The target is the PRC barrel domain of ribosome maturation factor RimM from Syntrophus aciditrophicus: GDEYYWRDLMGLQVVTEEGRFLGRIESIFPTGSNDVYVCAGGSREILLPAISDVILKIDLDKKEMVVRLLPGL

The starting binder is a nanobody, numbered sequentially along its chain: ELQLVESGGGLVQAGGSLTVSCAASGFTVSNVDTHWSRQAPGKERELVATILGNPIAMYADTVKGRFTISRDNAKNTLYLQMNSLKPEDTAMYYCARRNPSEEYGFYWGQGTQVTVSG

The predicted pose of the binder on its target:
Amino acid sequence: GDEYYWRDLMGLQVVTEEGRFLGRIESIFPTGSNDVYVCAGGSREILLPAISDVILKIDLDKKEMVVRLLPGL
Amino acid sequence: ELQLVESGGGLVQAGGSLTVSCAASGFTVSNVDTHWSRQAPGKERELVATILGNPIAMYADTVKGRFTISRDNAKNTLYLQMNSLKPEDTAMYYCARRNPSEEYGFYWGQGTQVTVSG
Repeated sequence: GDEYYWRDLMGLQVVTEEGRFLGRIESIFPTGSNDVYVCAGGSREILLPAISDVILKIDLDKKEMVVRLLPGL
Repeated sequence: ELQLVESGGGLVQAGGSLTVSCAASGFTVSNVDTHWSRQAPGKERELVATILGNPIAMYADTVKGRFTISRDNAKNTLYLQMNSLKPEDTAMYYCARRNPSEEYGFYWGQGTQVTVSG
């Protein structure tokens, strides 16, 4: 497993498993349980919970985060 | 029944190191989202470190380079290694496991106190 700090996630390109561009990580805010990544700059703003069902892969060399959109996202 | 029992807290001098442990029962730590958080008196709980089931690890900027989250699957135990401790790290430290029955819910333990003097 790879380790990441919040600032390293800022500006990453967010794509789906199929490669569809969703936006970039604009900000991160904590909740009582998990962080929420604000993905903006695509067709709409998406609030991505930092959970394993959603965050599938982070590749800092490619500046990419691969996510899965759960229903309601 | 799910249980999380934190241990290893104590009094430590500034600049020192401490490892806190979270013994888990009722589930296997290796494939679930878990985290350490902390709460100082009169302050809101803050997330410190997360290790996801897949096992991406993420850390708050406030602990950059000082803390390491890990797990020992054979002992079914989550750890937080804390180095270069500062008085502002004084808090009750809680481990938590994601509750998949709730969108943002977690099960968490009773906590272990870490006090950094100096």

The site includes the target's strand from Glu3 to Tyr5, its loop from Thr31 to Asn34, and its stretch from Pro49 to Ile58. All structures and effects on binding here are computed, not measured.

## Positions 58 and 106

The binder's Met58, in CDR2, only grazes target Tyr4, Leu9, Tyr37 and Ala50, while its Phe106, in CDR3, rests on target Ser33. If we change methionine 58 to leucine and phenylalanine 106 to tyrosine, do we lose affinity?

No, we are predicted to gain it, and this variant becomes the running best. Leu58 settles against target Tyr4, and Tyr106 stays on target Ser33. Closer packing may help, but neither replacement can take the credit alone.

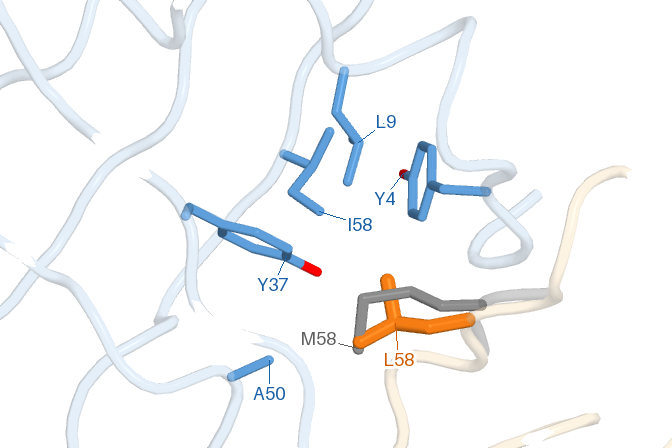
Methionine 58 to leucine, with the old side chain gray, the new one orange, and target Tyr4, Leu9, Tyr37, Ala50 and Ile58 blue. Throughout, dashed lines are the polar contacts of just the one model drawn; only those that persist from model to model count as bonds in the text.

## Position 58

The binder's Leu58 now lies against target Tyr4. Will changing leucine 58 to aspartate let the binder engage the target more strongly?

No, far less strongly in the prediction, and no reliable bound arrangement emerges. A carboxylate is probably costly to bury among such hydrophobic neighbors.

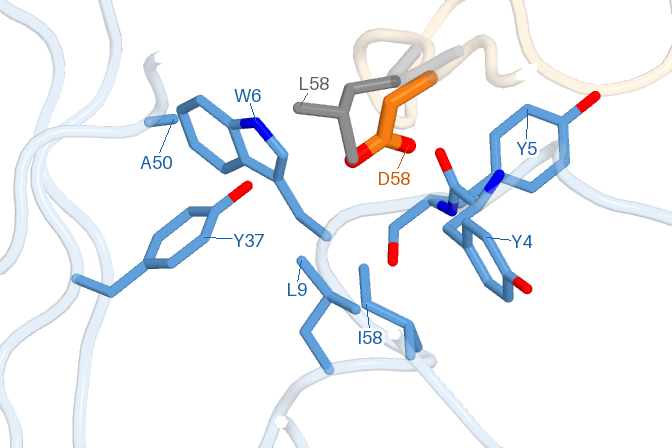
Leucine 58 to aspartate, laid onto the earlier pose, near target Tyr4, Trp6, Leu9 and Tyr37.

## Position 55

Pro55 in CDR2 only brushes target Asp2. If we change proline 55 to tyrosine, should we expect the binder to improve?

No, expect no meaningful change, so proline stays. Tyrosine makes the same glancing contact, suggesting that a larger ring has little to reach here.

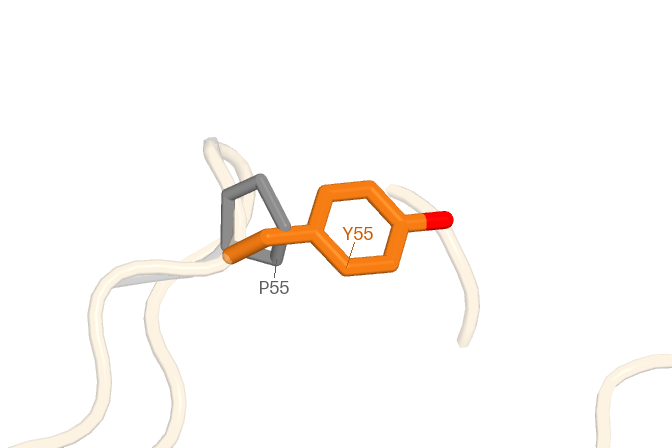
Proline 55 to tyrosine, with no target residue close enough to draw.

## Position 56

Ile56 in CDR2 nestles against target Tyr4, Ile55 and Lys57. Is the isoleucine 56 to arginine variant worse at binding than the running best?

Yes, it is predicted to be far worse, with no dependable placement on the target. A long, charged side chain likely suits this nonpolar patch poorly, especially beside the target's positive Lys57.

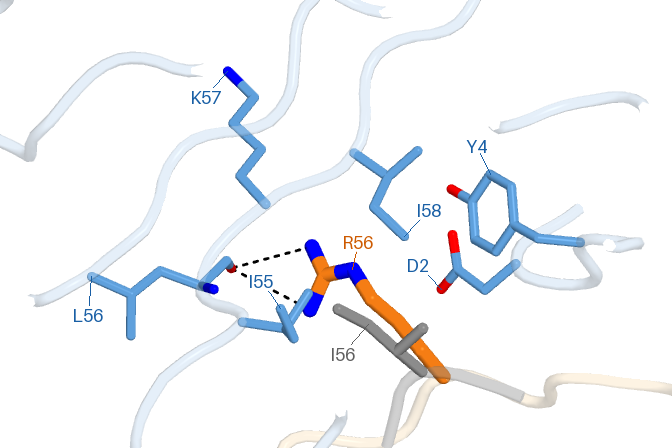
Isoleucine 56 to arginine, near target Tyr4, Ile55, Lys57 and Ile58.

## Positions 52 and 58

In CDR2, Leu52 contacts target Ile51 and Ser52, and the binder's Leu58 contacts target Tyr4. If we change both leucine 52 and leucine 58 to isoleucine, do we lose affinity?

Yes, predicted affinity falls. Ile52 additionally reaches target Ala50 and Ile55, but the binder's Ile58 only skims target Tyr4, and its Asn54 loses a hydrogen bond to the backbone of target Ile55. Branching nearer the backbone may disturb the fit, though either replacement could be responsible.

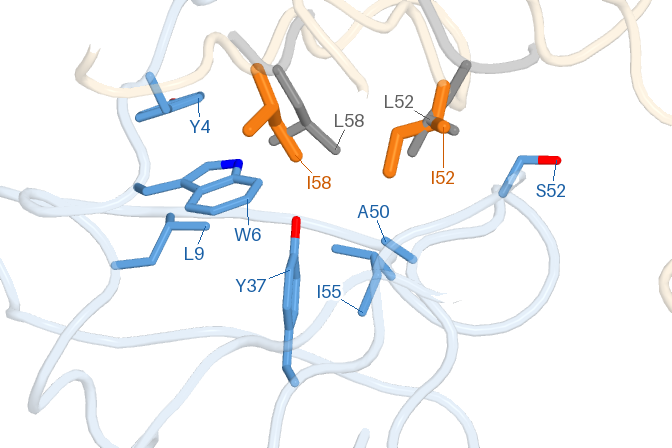
Leucines 52 and 58 to isoleucine, near target Tyr4, Ala50, Ser52 and Ile55.

## Position 57

Ala57 in CDR2 forms backbone-to-backbone hydrogen bonds with target Asp2 and Tyr4 and touches target Glu3. Will changing alanine 57 to lysine make the binder hold on more strongly?

Yes, more strongly as modelled, and Lys57 joins the running best. It keeps those contacts and adds a salt bridge to target Glu3, so complementary charge is the likely benefit.

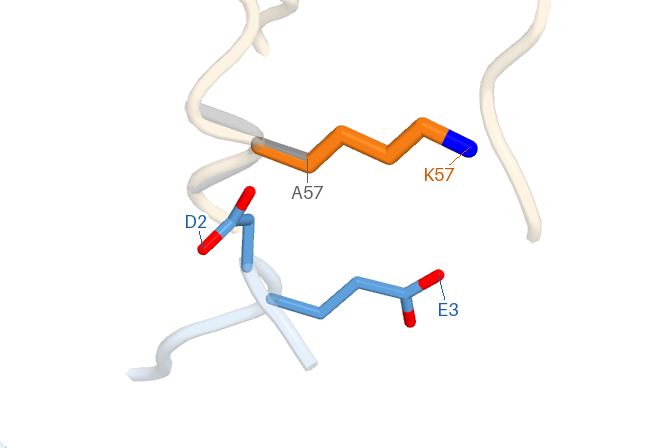
Alanine 57 to lysine, beside target Asp2 and Glu3.

## Position 33

Asp33 in CDR1 sits against target Ser52, hydrogen bonding to both its side chain and its backbone. Should we expect an improvement from changing aspartate 33 to glutamate?

No, expect a large decline. Glu33 keeps these bonds and also touches target Ile51, while the binder's Leu47 and Leu58 lose their packing against target Ser33 and Tyr4, respectively. The local contacts do not explain the drop, although the extra length may shift the binder.

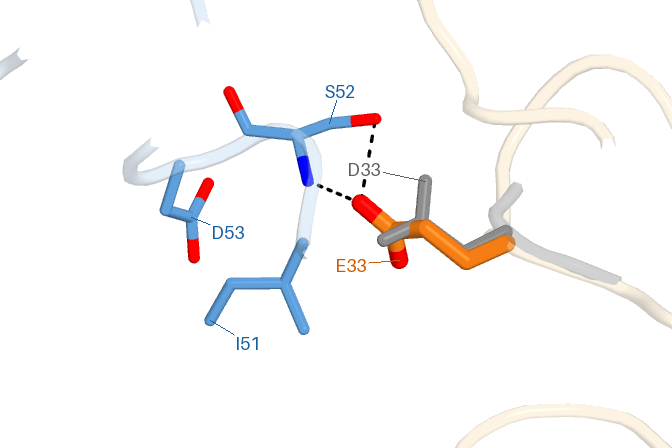
Aspartate 33 to glutamate, beside target Ile51, Ser52 and Asp53.

## Positions 33 and 59

The binder's Asp33 bonds to target Ser52, while Tyr59 in CDR2 lies against target Glu3 and Tyr5 and pairs backbones with target Tyr4. Does a variant with aspartate 33 to methionine and tyrosine 59 to asparagine bind worse than the running best?

Yes, computed binding is far worse, and the complex has no trustworthy structure. Methionine cannot reproduce aspartate's hydrogen bonding and asparagine lacks tyrosine's broad ring, so either or both may be at fault.

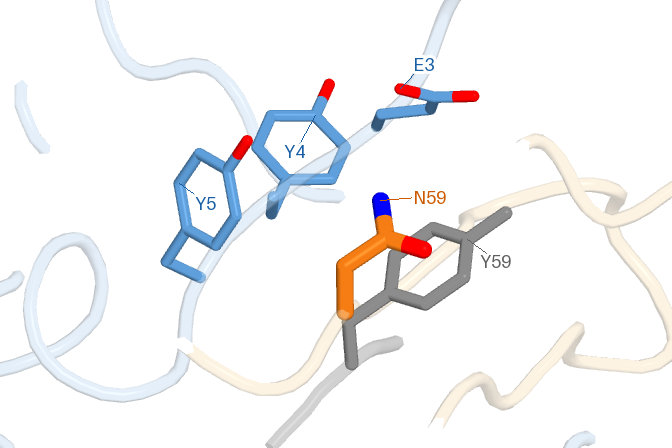
Tyrosine 59 to asparagine, beside target Glu3, Tyr4 and Tyr5.

## Position 56 again

In the running best, the binder's Ile56 touches target Tyr4 and Ile58. If we trim isoleucine 56 to valine, do we lose affinity?

Yes, modelled affinity falls. Val56 still meets target Tyr4 but no longer packs against target Ile58. Together with the arginine result, this suggests that the position needs both nonpolar character and enough reach.

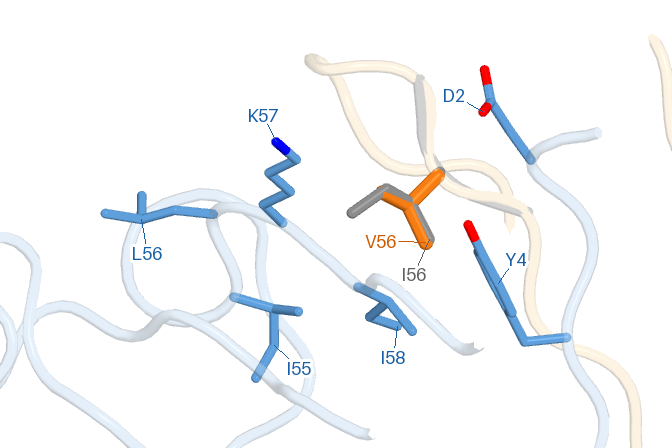
Isoleucine 56 to valine, near target Tyr4, Ile55 and Ile58.

## Position 103

Glu103 in CDR3 has no consistent contact with the target. Will changing glutamate 103 to valine let the binder engage more strongly?

Yes, stronger binding is predicted, and Val103 is carried forward. It packs against target Pro49 and Ile51, a nonpolar surface that probably suits valine better than a charged group. Elsewhere, the binder's Arg45 gains a hydrogen bond to the backbone of target Gly32, while its His35 loses one to target Ser33.

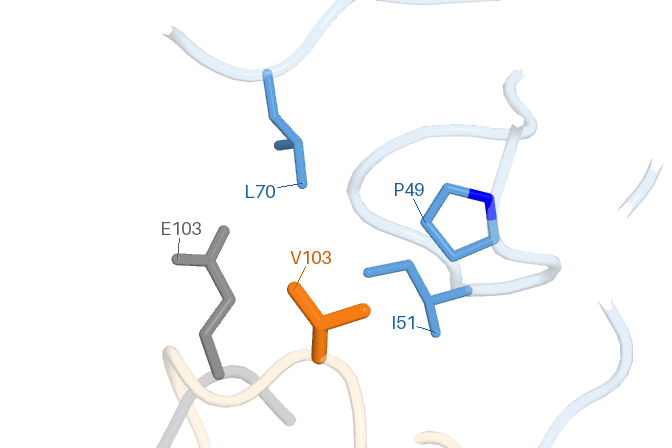
Glutamate 103 to valine, with the old binder laid onto the new pose, near target Pro49, Ile51 and Leu70.

## Position 35

His35 in CDR1 now makes only faint contact with target Ser33. If we change histidine 35 to tyrosine, should we expect a better binder?

No, expect a steep decline. Tyr35 hydrogen bonds to the backbone of target Ala50, but the binder loses the bond from Arg45 to target Gly32 and the salt bridge from its Asp61 to target Arg7. The bigger ring may force a rearrangement that costs more than the new bond returns.

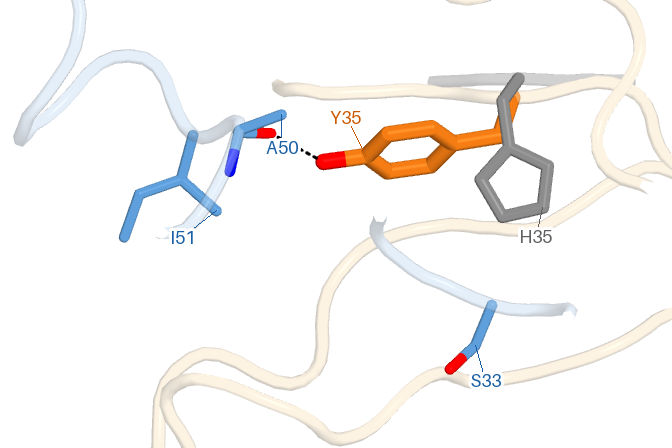
Histidine 35 to tyrosine, near target Ser33, Ala50 and Ile51.

## Position 104

Tyr104 in CDR3 covers target Thr31, Asn34, Val36 and Pro49. Is the tyrosine 104 to phenylalanine variant worse at binding than the running best?

No, they are predicted to be comparable, and tyrosine stays. Phe104 keeps these contacts except for target Pro49, which suggests that the hydroxyl contributes little.

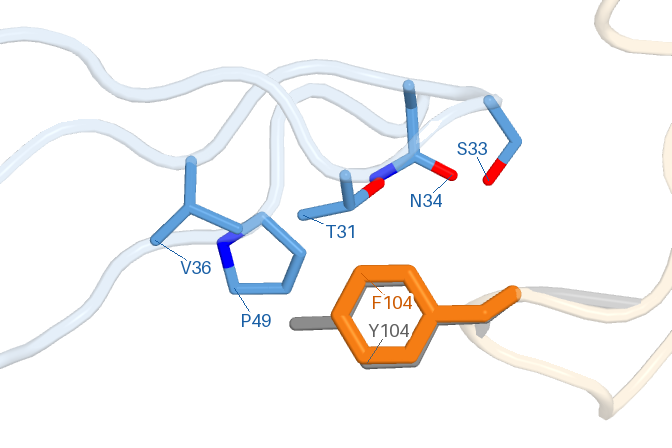
Tyrosine 104 to phenylalanine, near target Thr31, Asn34, Val36 and Pro49.

## Position 98

Arg98 in CDR3 leans on target Ile51 and forms a salt bridge with target Asp53. Does changing arginine 98 to glutamine cost us affinity?

Yes, computed affinity drops. Gln98 still touches target Ile51, but a neutral amide cannot form the salt bridge, which probably accounts for the loss.

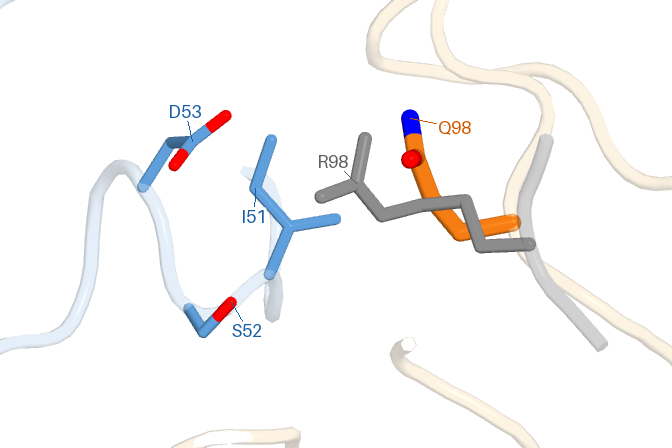
Arginine 98 to glutamine, beside target Ile51, Ser52 and Asp53.

## Positions 103 and 104

The binder's Val103 meets target Pro49 and Ile51, and its Tyr104 meets target Thr31, Asn34, Val36 and Pro49. Will changing valine 103 to isoleucine and tyrosine 104 to phenylalanine engage the target more strongly?

No, about as strongly in the prediction, so the running best stands. Ile103 adds contact with target Leu70, while Phe104 gives up target Pro49. Both replacements seem to preserve the packing that matters.

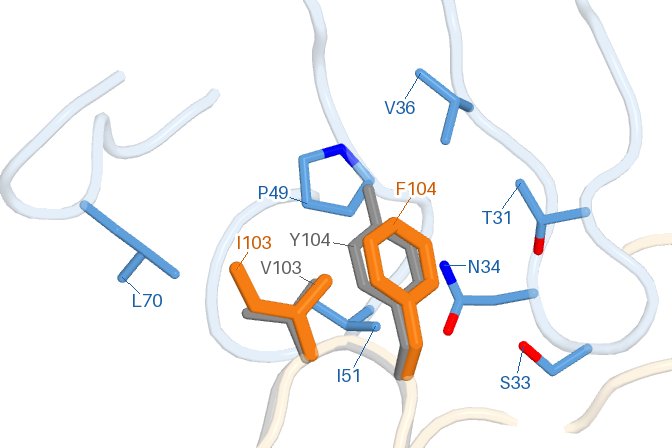
Valine 103 to isoleucine and tyrosine 104 to phenylalanine, near target Asn34, Val36, Pro49, Ile51 and Leu70.

## Position 33 again

The binder's Asp33 still hydrogen bonds to target Ser52. If we change aspartate 33 to glutamine, should we expect improvement?

No, expect a large decline, with no convincing bound structure. Glutamine is both longer and uncharged, and either difference could spoil the fit.

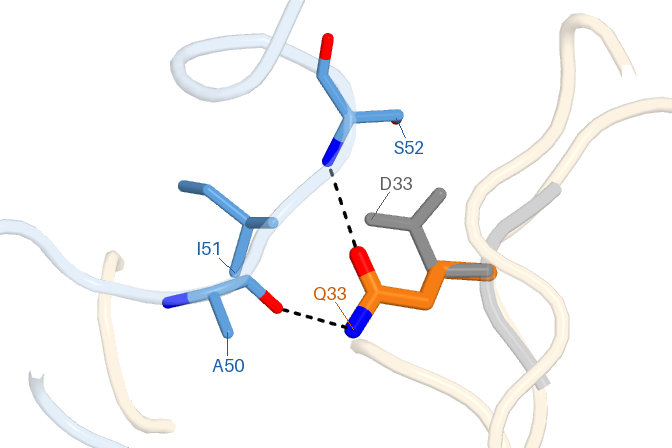
Aspartate 33 to glutamine, near target Ala50, Ile51 and Ser52.

## Asparagine at position 33

Asparagine is nearly the same shape as the binder's aspartate that holds target Ser52. Is the aspartate 33 to asparagine variant worse at binding than the running best?

Yes, it is predicted to be far worse, and its placement is again uncertain. Since glutamate keeps the charge and also fares badly, the site appears to need a carboxylate at just aspartate's length.

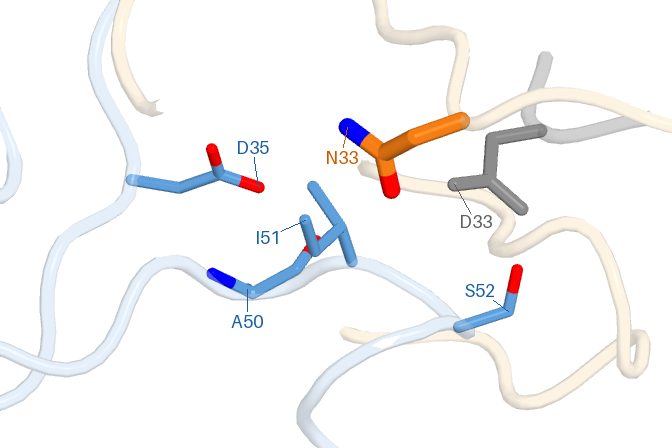
Aspartate 33 to asparagine, near target Asp35, Ala50, Ile51 and Ser52.

## Position 57 again

The binder's Lys57 pairs backbones with target Asp2 and Tyr4 and touches target Glu3, though the running best shows no salt bridge there. If we change lysine 57 to arginine, do we lose affinity?

No, predicted affinity is kept, and lysine stays. Arg57 retains those contacts and forms a salt bridge with target Glu3. A nearby positive charge may matter more than one particular bridge.

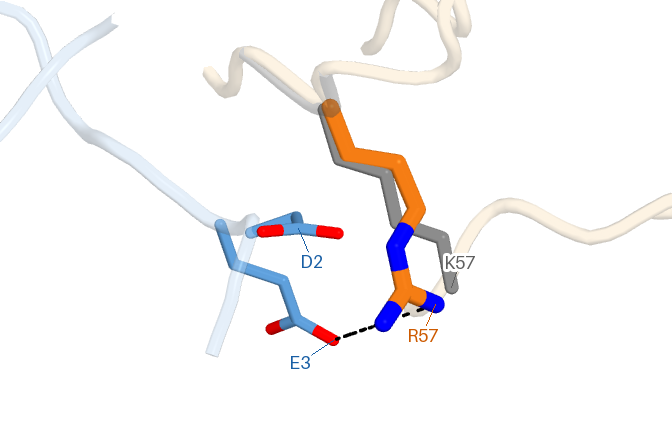
Lysine 57 to arginine, beside target Asp2 and Glu3.

## Position 103 again

The binder's Val103 rests on target Pro49 and Ile51. Will changing valine 103 to isoleucine alone let the binder engage more strongly?

No, about as strongly as modelled, so valine remains. Ile103 touches the same residues, suggesting that valine already covers the useful surface.

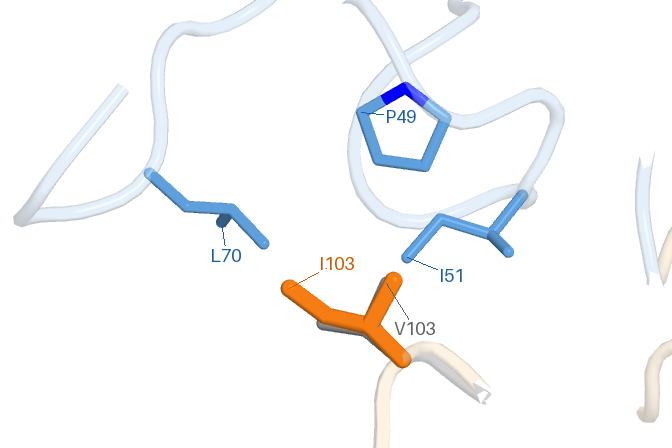
Valine 103 to isoleucine, near target Pro49, Ile51 and Leu70.

## What the predictions favor

The best design overall carries Lys57, Leu58, Val103 and Tyr106. It has a confidently modelled interface and is predicted to bind far better than the start.

Its sequence is: ELQLVESGGGLVQAGGSLTVSCAASGFTVSNVDTHWSRQAPGKERELVATILGNPIKLYADTVKGRFTISRDNAKNTLYLQMNSLKPEDTAMYYCARRNPSEVYGYYWGQGTQVTVSG

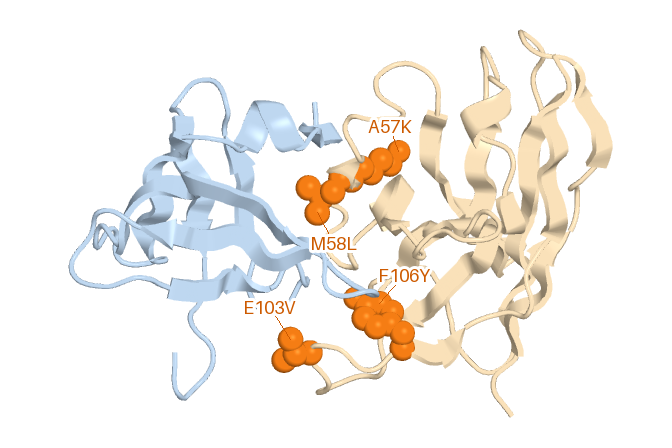
The final complex, with the target pale blue, the binder pale orange, and side chains that differ from the start as orange spheres.

The predictions favor a binder whose CDR2 pairs backbones with target Asp2 and Tyr4 through positions 57 and 59. Around that pairing they prefer isoleucine at 56 and a nonpolar residue such as leucine at 58, both against target Tyr4, with lysine or arginine at 57 beside target Glu3. In CDR1 they favor aspartate at 33, facing target Ser52. In CDR3 they favor arginine at 98 for target Asp53 and valine or isoleucine at 103 for target Pro49 and Ile51, and they accept tyrosine or phenylalanine at 104.

They argue against altering the length or charge of the binder's Asp33, placing tyrosine at 35, arginine or valine at 56, aspartate at 58 or glutamine at 98, and switching both 52 and 58 to isoleucine.